The target is the DUF4825 domain-containing protein of Filifactor alocis, or possibly one domain of it.

Target sequence: MKYLRQRIYCVSMILMALIYFAGCNRTEISELQEDDALTQYHTEYVGDSTKVIQITSKQSYPPGYSYDHIAIESKEEPYGLTVYLTVEGADDDSKKKLKENANVTFELIGNLESIKYIDARTAEEIASFTRES

Starting minibinder sequence: SEAELRARLEAAFDFDFFFDKTLPEQGLTPSTVTEAQLEAMAEKALQDILQGMPMSPAVQERAREIILERLREVKREALAAQ

Computed backbone of the complex, before any changes:
Amino acid sequence: MKYLRQRIYCVSMILMALIYFAGCNRTEISELQEDDALTQYHTEYVGDSTKVIQITSKQSYPPGYSYDHIAIESKEEPYGLTVYLTVEGADDDSKKKLKENANVTFELIGNLESIKYIDARTAEEIASFTRES
Amino acid sequence: SEAELRARLEAAFDFDFFFDKTLPEQGLTPSTVTEAQLEAMAEKALQDILQGMPMSPAVQERAREIILERLREVKREALAAQ
Repeated sequence: MKYLRQRIYCVSMILMALIYFAGCNRTEISELQEDDALTQYHTEYVGDSTKVIQITSKQSYPPGYSYDHIAIESKEEPYGLTVYLTVEGADDDSKKKLKENANVTFELIGNLESIKYIDARTAEEIASFTRES
Repeated sequence: SEAELRARLEAAFDFDFFFDKTLPEQGLTPSTVTEAQLEAMAEKALQDILQGMPMSPAVQERAREIILERLREVKREALAAQ
């Protein structure tokens, strides 16, 4: 019975160490998982509607924005994408953070040259970006 | 309105890319794709478009019909160009 108490104590110490280690690496692990989840949808073409929808709909948008739908502009170059967002109390800081979403989208869609973010309810432009910037 | 729904569906899905790239990658052509396959593809396109976009069941059914009509139309245009 003395042997059994020591085994329980060792398991508890190992569990506590695992919790500590996981806590230290939480941010890095989460970022890697998000990149891997979207990388499977990489496409060279903005006209690849299934992948483009997955890329845009599965991104995390800044507070106050949520995905609504897209419009693809692929009739002639330069190719563009419009992402319509539902806006619920977003501020100017949230608007600036949309550049991070745009950069991820440019990385995953090879021939895309511009992205617009539009308020789905008002049709007002929130932000727009070009690939180089 | 119906016109707005058609415009949104046509903007959200590149039907020309579908027939030029997606269909051939599956080993299909405008001449070999069946009506049953087009119906299944319309359903898949609708589900892709609906990601994060709520629609009533009645609007969803109408959207499916519009997508299927567009697939049939692009198929006919592709066959006529041969």

All structures and binding effects described here are computed predictions, and none has been measured.

The first mutant combines A11F, D14E and F17I. Binder A11, in helix 1, lies against target A71 and makes a backbone hydrogen bond with target I72. Binder D14, in the following loop, packs on target G47 and hydrogen-bonds to S74 and, through a backbone bond, to S49. Binder F17, in helix 2, covers the target loop residues Y45, G47 and D48. The predicted outcome for binding is a large decline. No reliable pose emerges, perhaps because added bulk, a longer acid and a lost aromatic ring disturb neighbouring contacts at once.

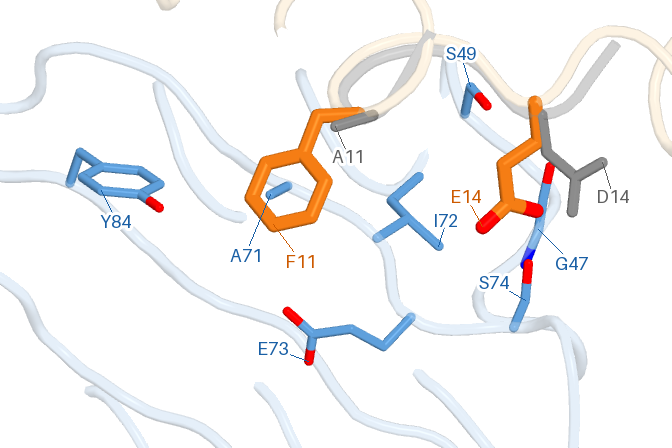
A11F and D14E, laid onto the earlier design's pose near target G47, S49, A71, I72 and S74, with old side chains gray, new ones orange and target residues blue. In every panel, a dashed line is a polar contact in that particular model; the text counts only contacts that most of the models share.

The next mutant pairs D14Y, at that same loop aspartate, with Q51S, where the helix 3 glutamine rests on I53 and Q54 of a target helix. Following these replacements, the complex shows severely impaired predicted binding. The binder cannot be placed with confidence. Tyrosine may be too large for the aspartate's site, and serine too short to reach the helix.

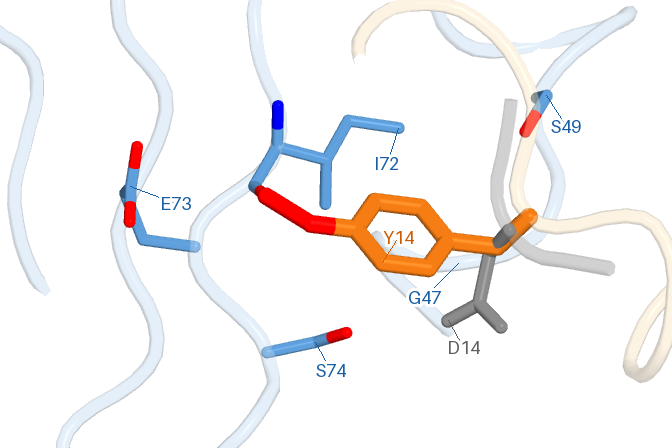
D14Y beside target G47, S49, I72 and S74.

D14N removes the aspartate's charge while keeping its shape, and I49V shortens a helix 3 residue that only grazes target I53. Given these replacements, the mutant is expected to fall far short of the running best, still the starting design. Its pose is again uncertain. Such a response to two conservative changes hints that the charge at position 14 matters, although I49V could also be responsible.

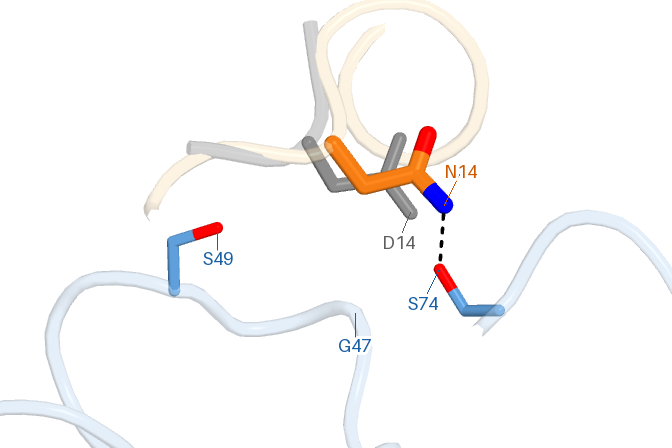
D14N beside target G47, S49 and S74.

Two changes are then made to the binder, E39R in helix 3 and L71F in helix 4, neither at a residue in steady contact with the target. The predicted outcome for binding is an improvement, and this mutant becomes the running best. The new side chains also stay clear of the target, so direct contacts do not explain the gain. An effect on the binder's own fold is possible.

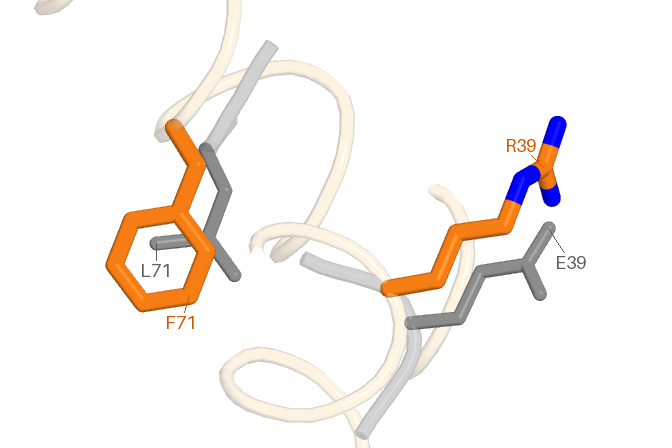
E39R and L71F, with no target residue near enough to be drawn.

On this background, D14E lengthens the loop aspartate, with D48E and Q51W in helix 3. Binder D48 packs on target T50 and I53 and hydrogen-bonds to T50, while binder Q51 now hydrogen-bonds to target S57. Following these replacements, predicted binding is badly impaired, and no dependable pose is found. Glutamate keeps aspartate's charge but carries it farther out, which may misplace the hydrogen bonds, and tryptophan adds considerable bulk.

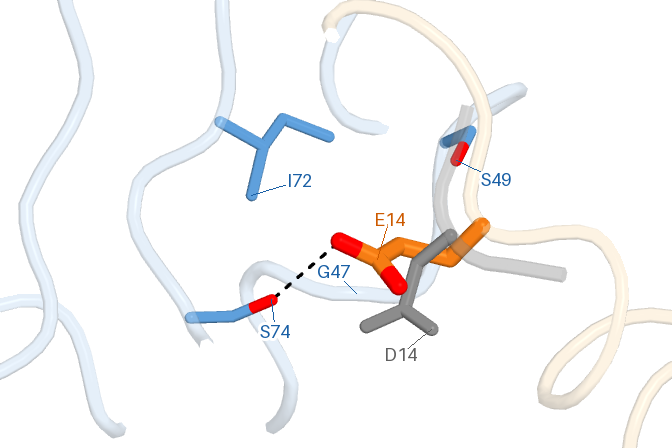
D14E beside target G47, S49, I72 and S74.

Another mutant carries A11S, T22N and A58S. Of the old binder residues, only A11 touches the target steadily, at the strand residues A71 and I72. Given these replacements, the mutant is expected to surpass the running best, and all three are carried forward. Binder S11 keeps the backbone bond to target I72 but no longer packs on A71, while binder N22 and S58 make no steady contact. Elsewhere, binder F13 gains packing on target I53, and binder K21 forms a salt bridge with target D48, though it also nears the like charge of target K51. A slightly altered seating may underlie the gain, which cannot be assigned to one replacement.

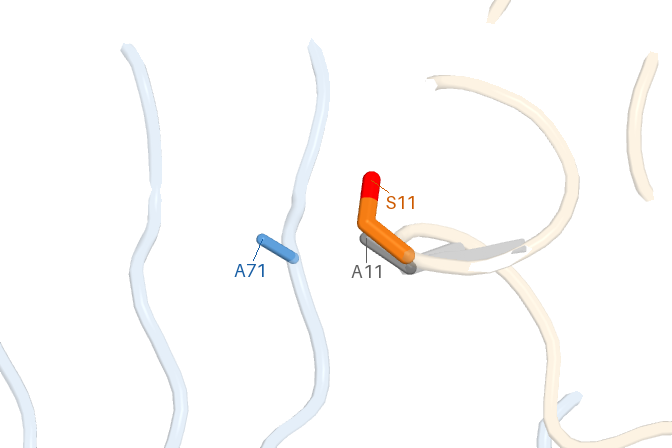
A11S beside target A71.

E2D and A7R in helix 1, P54S in a loop and K75R in helix 4 all replace binder residues without steady target contacts. The predicted outcome for binding is a large improvement, making this the running best. None of the new residues engages the target steadily either, so the contacts leave this result unexplained.

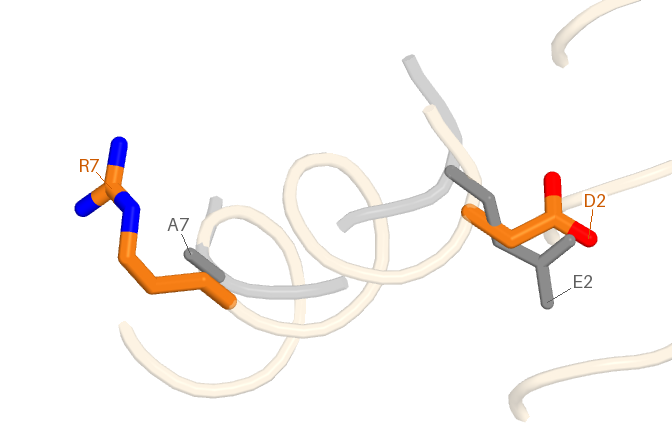
E2D and A7R, with no target residue within drawing range.

S11M, F17L and M53G return to the interface. Binder S11 supplies the backbone bond to target I72, F17 covers target Y45, G47 and D48, and the loop residue M53 lies on target H69. Following these replacements, the complex shows greatly impaired predicted binding. Binder M11 keeps the bond and packs on target A71, but L17 only brushes target G47 and D48, and G53 scarcely reaches target Y67 and D68. Binder D14 loses its packing on target G47 and its bond to S74. New packing of binder R8 on target H69 and binder A12 on target I70 apparently cannot offset the weakened hold on the target's loops.

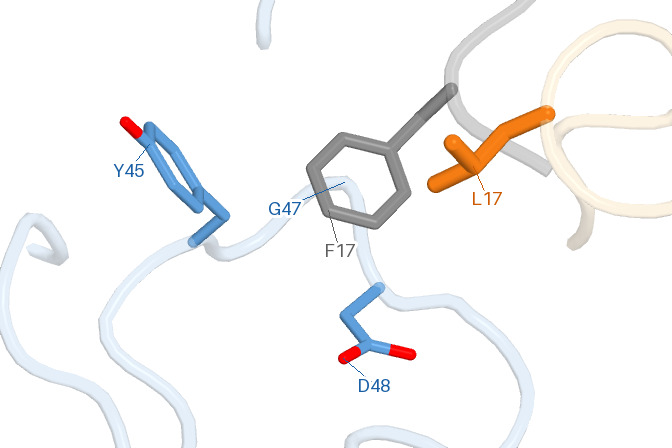
F17L beside target Y45, G47 and D48.

The following mutant combines A12S and S56P. Binder A12, in helix 1, lightly touches target S49, I53, I70 and I72, whereas the loop residue S56 has no steady contact. Given these replacements, the mutant is expected roughly to equal the running best, and neither is kept. Binder S12 hydrogen-bonds to the backbone of target I70, and P56 stays off the target. A small hydroxyl seems to fit here, but its bond may only repay the cost of shedding water.

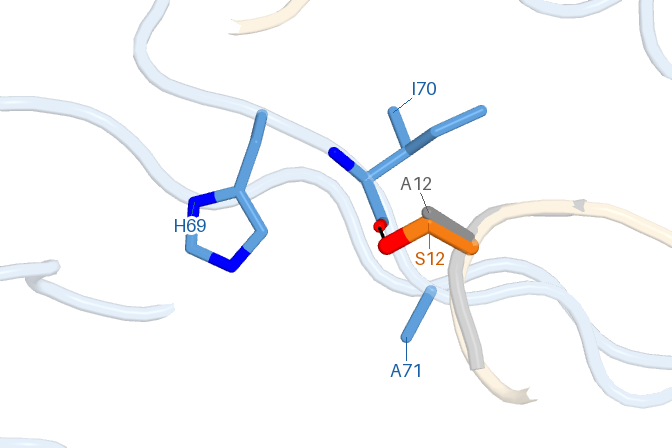
A12S beside target H69, I70 and A71.

S11V and A12N alter the binder's contact with the target strand, and D48Y and Q51L its contact with the target helix. In the running best, binder D48 packs on and hydrogen-bonds to target T50, and Q51 only skims target I53, Q54 and S57. The predicted outcome for binding is a steep decline. Binder V11 keeps the backbone bond and packs on target A71, and N12 bonds to the backbone of target I70. Binder Y48 packs on target T50 and Q54, L51 on target I53, and binder F13 and F18 also meet T50. The hydrogen bond to T50 is gone, however, and the extra packing may be poor compensation.

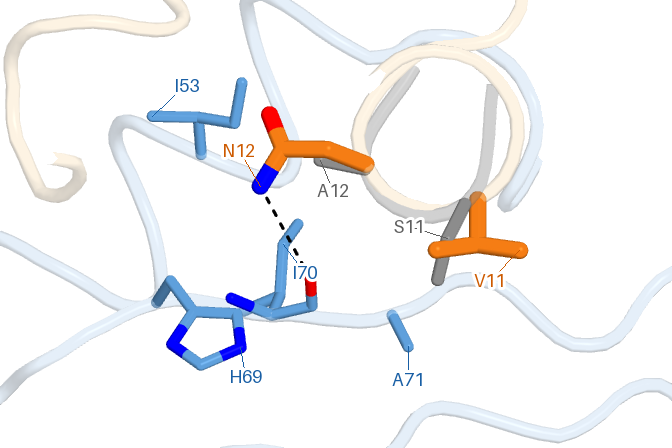
A12N and S11V beside target I53, H69, I70 and A71.

D14Q, at the aspartate bonded to target S49 and S74, comes with K21N, I49Y and G52V. Binder K21 now barely reaches target D48, I49 grazes target I53, and G52, in helix 3, sits lightly against target I53, Y67, D68 and H69. Following these replacements, predicted binding is heavily impaired, with no trustworthy pose. Loss of the aspartate and crowding by the larger helix 3 residues are both plausible causes.

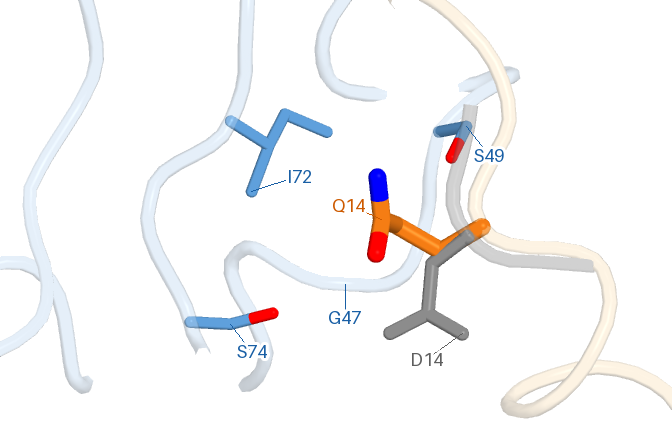
D14Q beside target G47, S49, I72 and S74.

S11F, F13Y, D48E and G52L each enlarge a binder residue. S11 bonds to the target strand, the loop residue F13 packs on target S49 and I53, D48 bonds to target T50, and G52 lies near target I53 and H69. Given these replacements, the mutant is expected to fall well below the running best. The model finds no convincing placement, which suggests that the interface cannot absorb this much added volume.

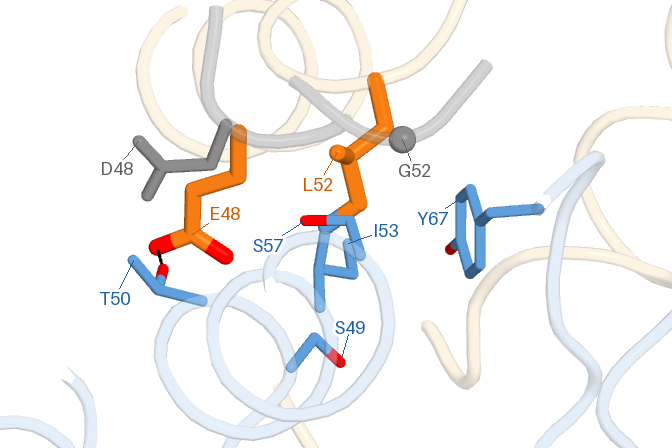
G52L and D48E beside target S49, T50, I53, S57 and Y67.

F13T, F17N and F18W change three binder phenylalanines, which respectively pack on target S49 and I53, cover the target's Y45 loop, and just touch target T50. The predicted outcome for binding is a large decline, and the pose is unresolved. Small polar side chains at 13 and 17 probably cannot replace the broad surfaces of the rings, though the tryptophan may contribute too.

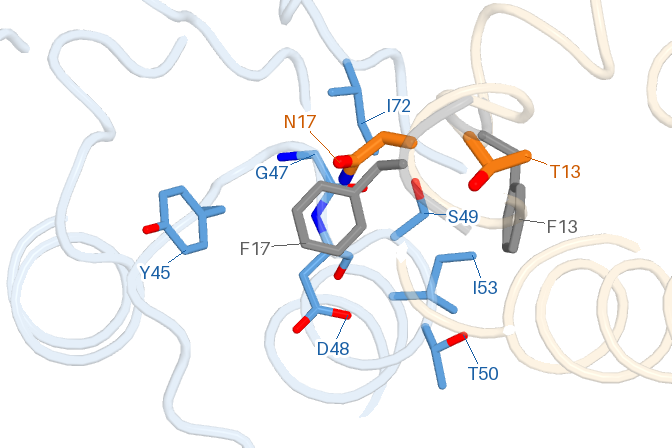
F17N and F13T, laid onto the earlier design's pose near target Y45, G47, D48, S49 and I53.

S11A restores the original alanine at the backbone bond to target I72, and S31E changes a binder loop residue with no steady contact. Following these replacements, the complex shows much poorer predicted binding. Binder A11 keeps the bond and E31 stays off the target, so the contacts offer no explanation. Serine may be preferable at 11, but the glutamate could equally be the cause.

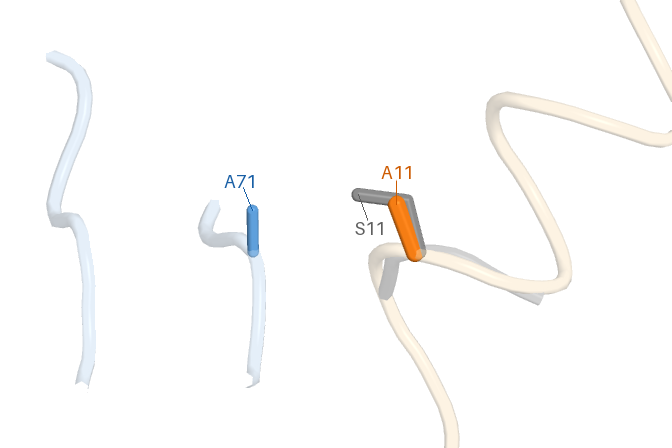
S11A beside target A71.

A12F and G52N enlarge two small binder residues lying lightly against the target's helix and strand. With them come F13I, at the ring on target S49 and I53, and D48R, at the partner of target T50. Given these replacements, the mutant is expected to trail the running best by a wide margin. The pose shifts. Binder F12 packs on target S49, I53 and I70, while I13 has no steady contact. Binder R48 still bonds to target T50, and N52 packs on target H69 and bonds to the backbone of I70. Binder E10 gains a salt bridge with target K75, and binder K21 packs on target Y45. However, binder D14 loses its backbone bond to target S49, and M53 leaves target H69. The added bulk plausibly pushes the binder off its established contacts.

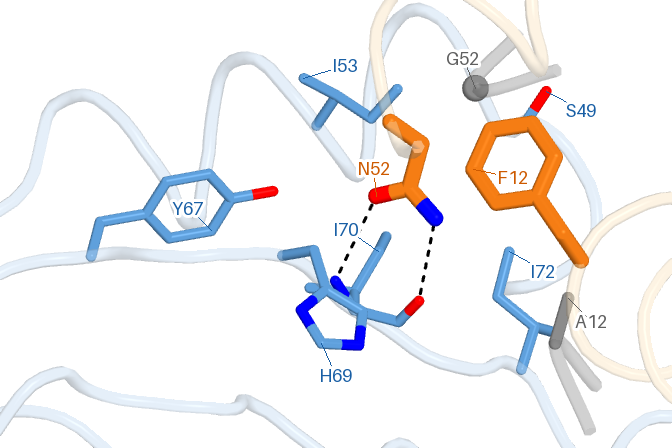
A12F and G52N beside target S49, I53, Y67, H69, I70 and I72.

S11L, F17H and D48H replace the binder residues that meet target I72, the Y45 loop and T50, respectively. The predicted outcome for binding is a sharp decline. Binder L11 keeps the backbone bond and packs on target A71, H17 covers the same residues as phenylalanine did, and binder Q51 gains a hydrogen bond to target Q54. Binder H48 packs on target T50 without bonding to it. That lost bond, the more polar ring at 17 and the bulk at 11 may each play a part.

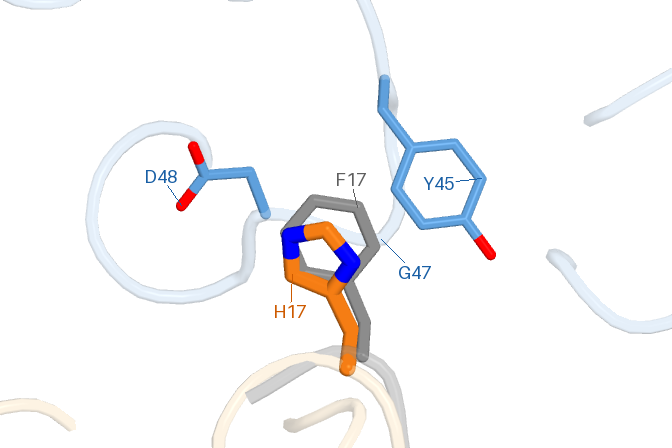
F17H beside target Y45, G47 and D48.

F13Y adds a hydroxyl to the binder ring on target S49 and I53, and D14N neutralizes the aspartate that meets target G47, S49 and S74. Following these replacements, predicted binding is strongly impaired. Binder N14 retains all of the aspartate's contacts, while Y13 keeps target S49 but loses I53. The lost nonpolar packing may be responsible, or the missing charge may weaken hydrogen bonds that look geometrically intact.

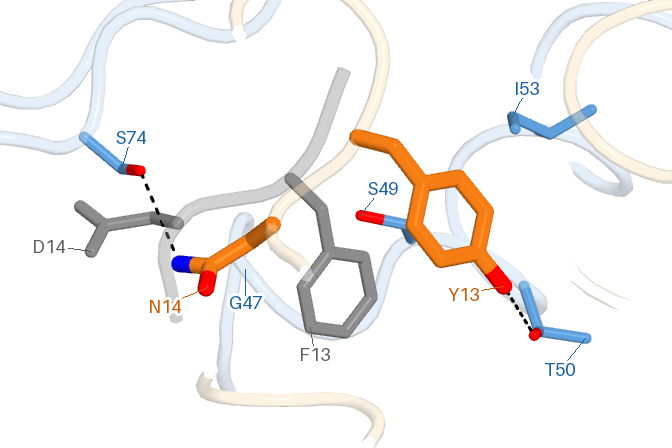
D14N and F13Y beside target G47, S49, T50, I53 and S74.

A12I, at the binder alanine near target I53 and I70, is combined with K21F, at the lysine that grazes target D48. Q37D and E61Q, in helices 3 and 4, replace residues without steady contacts. Given these replacements, the mutant is expected to fall far short of the running best. Binder I12 touches the target no more firmly than alanine did, and F21, D37 and Q61 make no steady contact, while binder D16 gains a salt bridge with target K75. Losing a positive charge near target D48 may hurt, but the contacts hardly account for so large a drop.

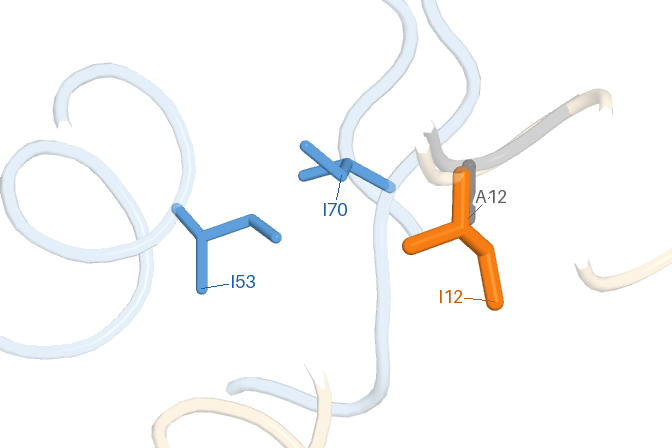
A12I beside target I53 and I70.

A12L and G52Y place large side chains at two binder positions in light contact with target I53 and the nearby strand. The predicted outcome for binding is a large decline. Binder L12 still only grazes its neighbours. Binder Y52 packs on target I53 and S57 and hydrogen-bonds to Q54, but the adjacent binder M53 loses target H69. The tyrosine may gain the helix at the expense of the strand, though its effect is not separated from the leucine's.

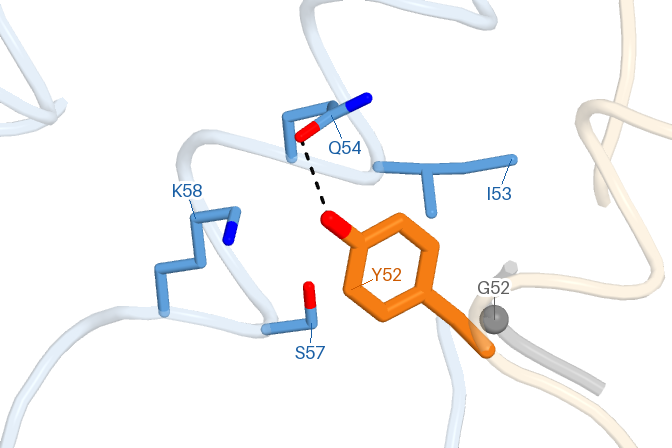
G52Y beside target I53, Q54, S57 and K58, with the old binder laid onto the new pose.

The best design overall carries E2D, A7R, A11S, T22N, E39R, P54S, A58S, L71F and K75R. It is predicted to bind far better than the starting design, with a confidently modelled interface, although only A11S lies at a steady target contact.

Final sequence: SDAELRRRLESAFDFDFFFDKNLPEQGLTPSTVTEAQLRAMAEKALQDILQGMSMSPSVQERAREIILERFREVRREALAAQ

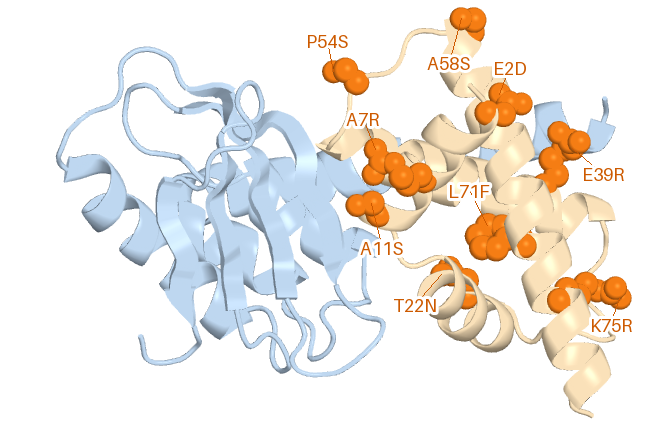
The whole final complex, with the target pale blue, the binder pale orange and side chains that differ from the start as orange spheres.

Against this target, the predictions favor a binder whose helix 1 makes a backbone hydrogen bond with target I72 from position 11, preferably with serine there. They favor phenylalanine at 13, against target S49 and I53, and at 17, over target Y45, G47 and D48. Between these rings they favor aspartate at 14, packed on target G47 and bonded to S49 and S74. Every mutant that replaces it is predicted to bind far worse, even with glutamate or asparagine. The preferred interface is completed by aspartate at binder position 48, bonded to target T50, and methionine at binder position 53, lying on target H69.

The predictions also favor small residues at binder positions 12, alanine or serine, and 52, glycine. They argue against bulk at 11, 12 and 52, against smaller or more polar substitutes for the two phenylalanines, and against trading established hydrogen bonds for extra packing. Because the replacements always come in groups, these preferences are inferred from recurring patterns. Together they favor preserving this compact set of contacts and seeking gains mainly in the surrounding scaffold.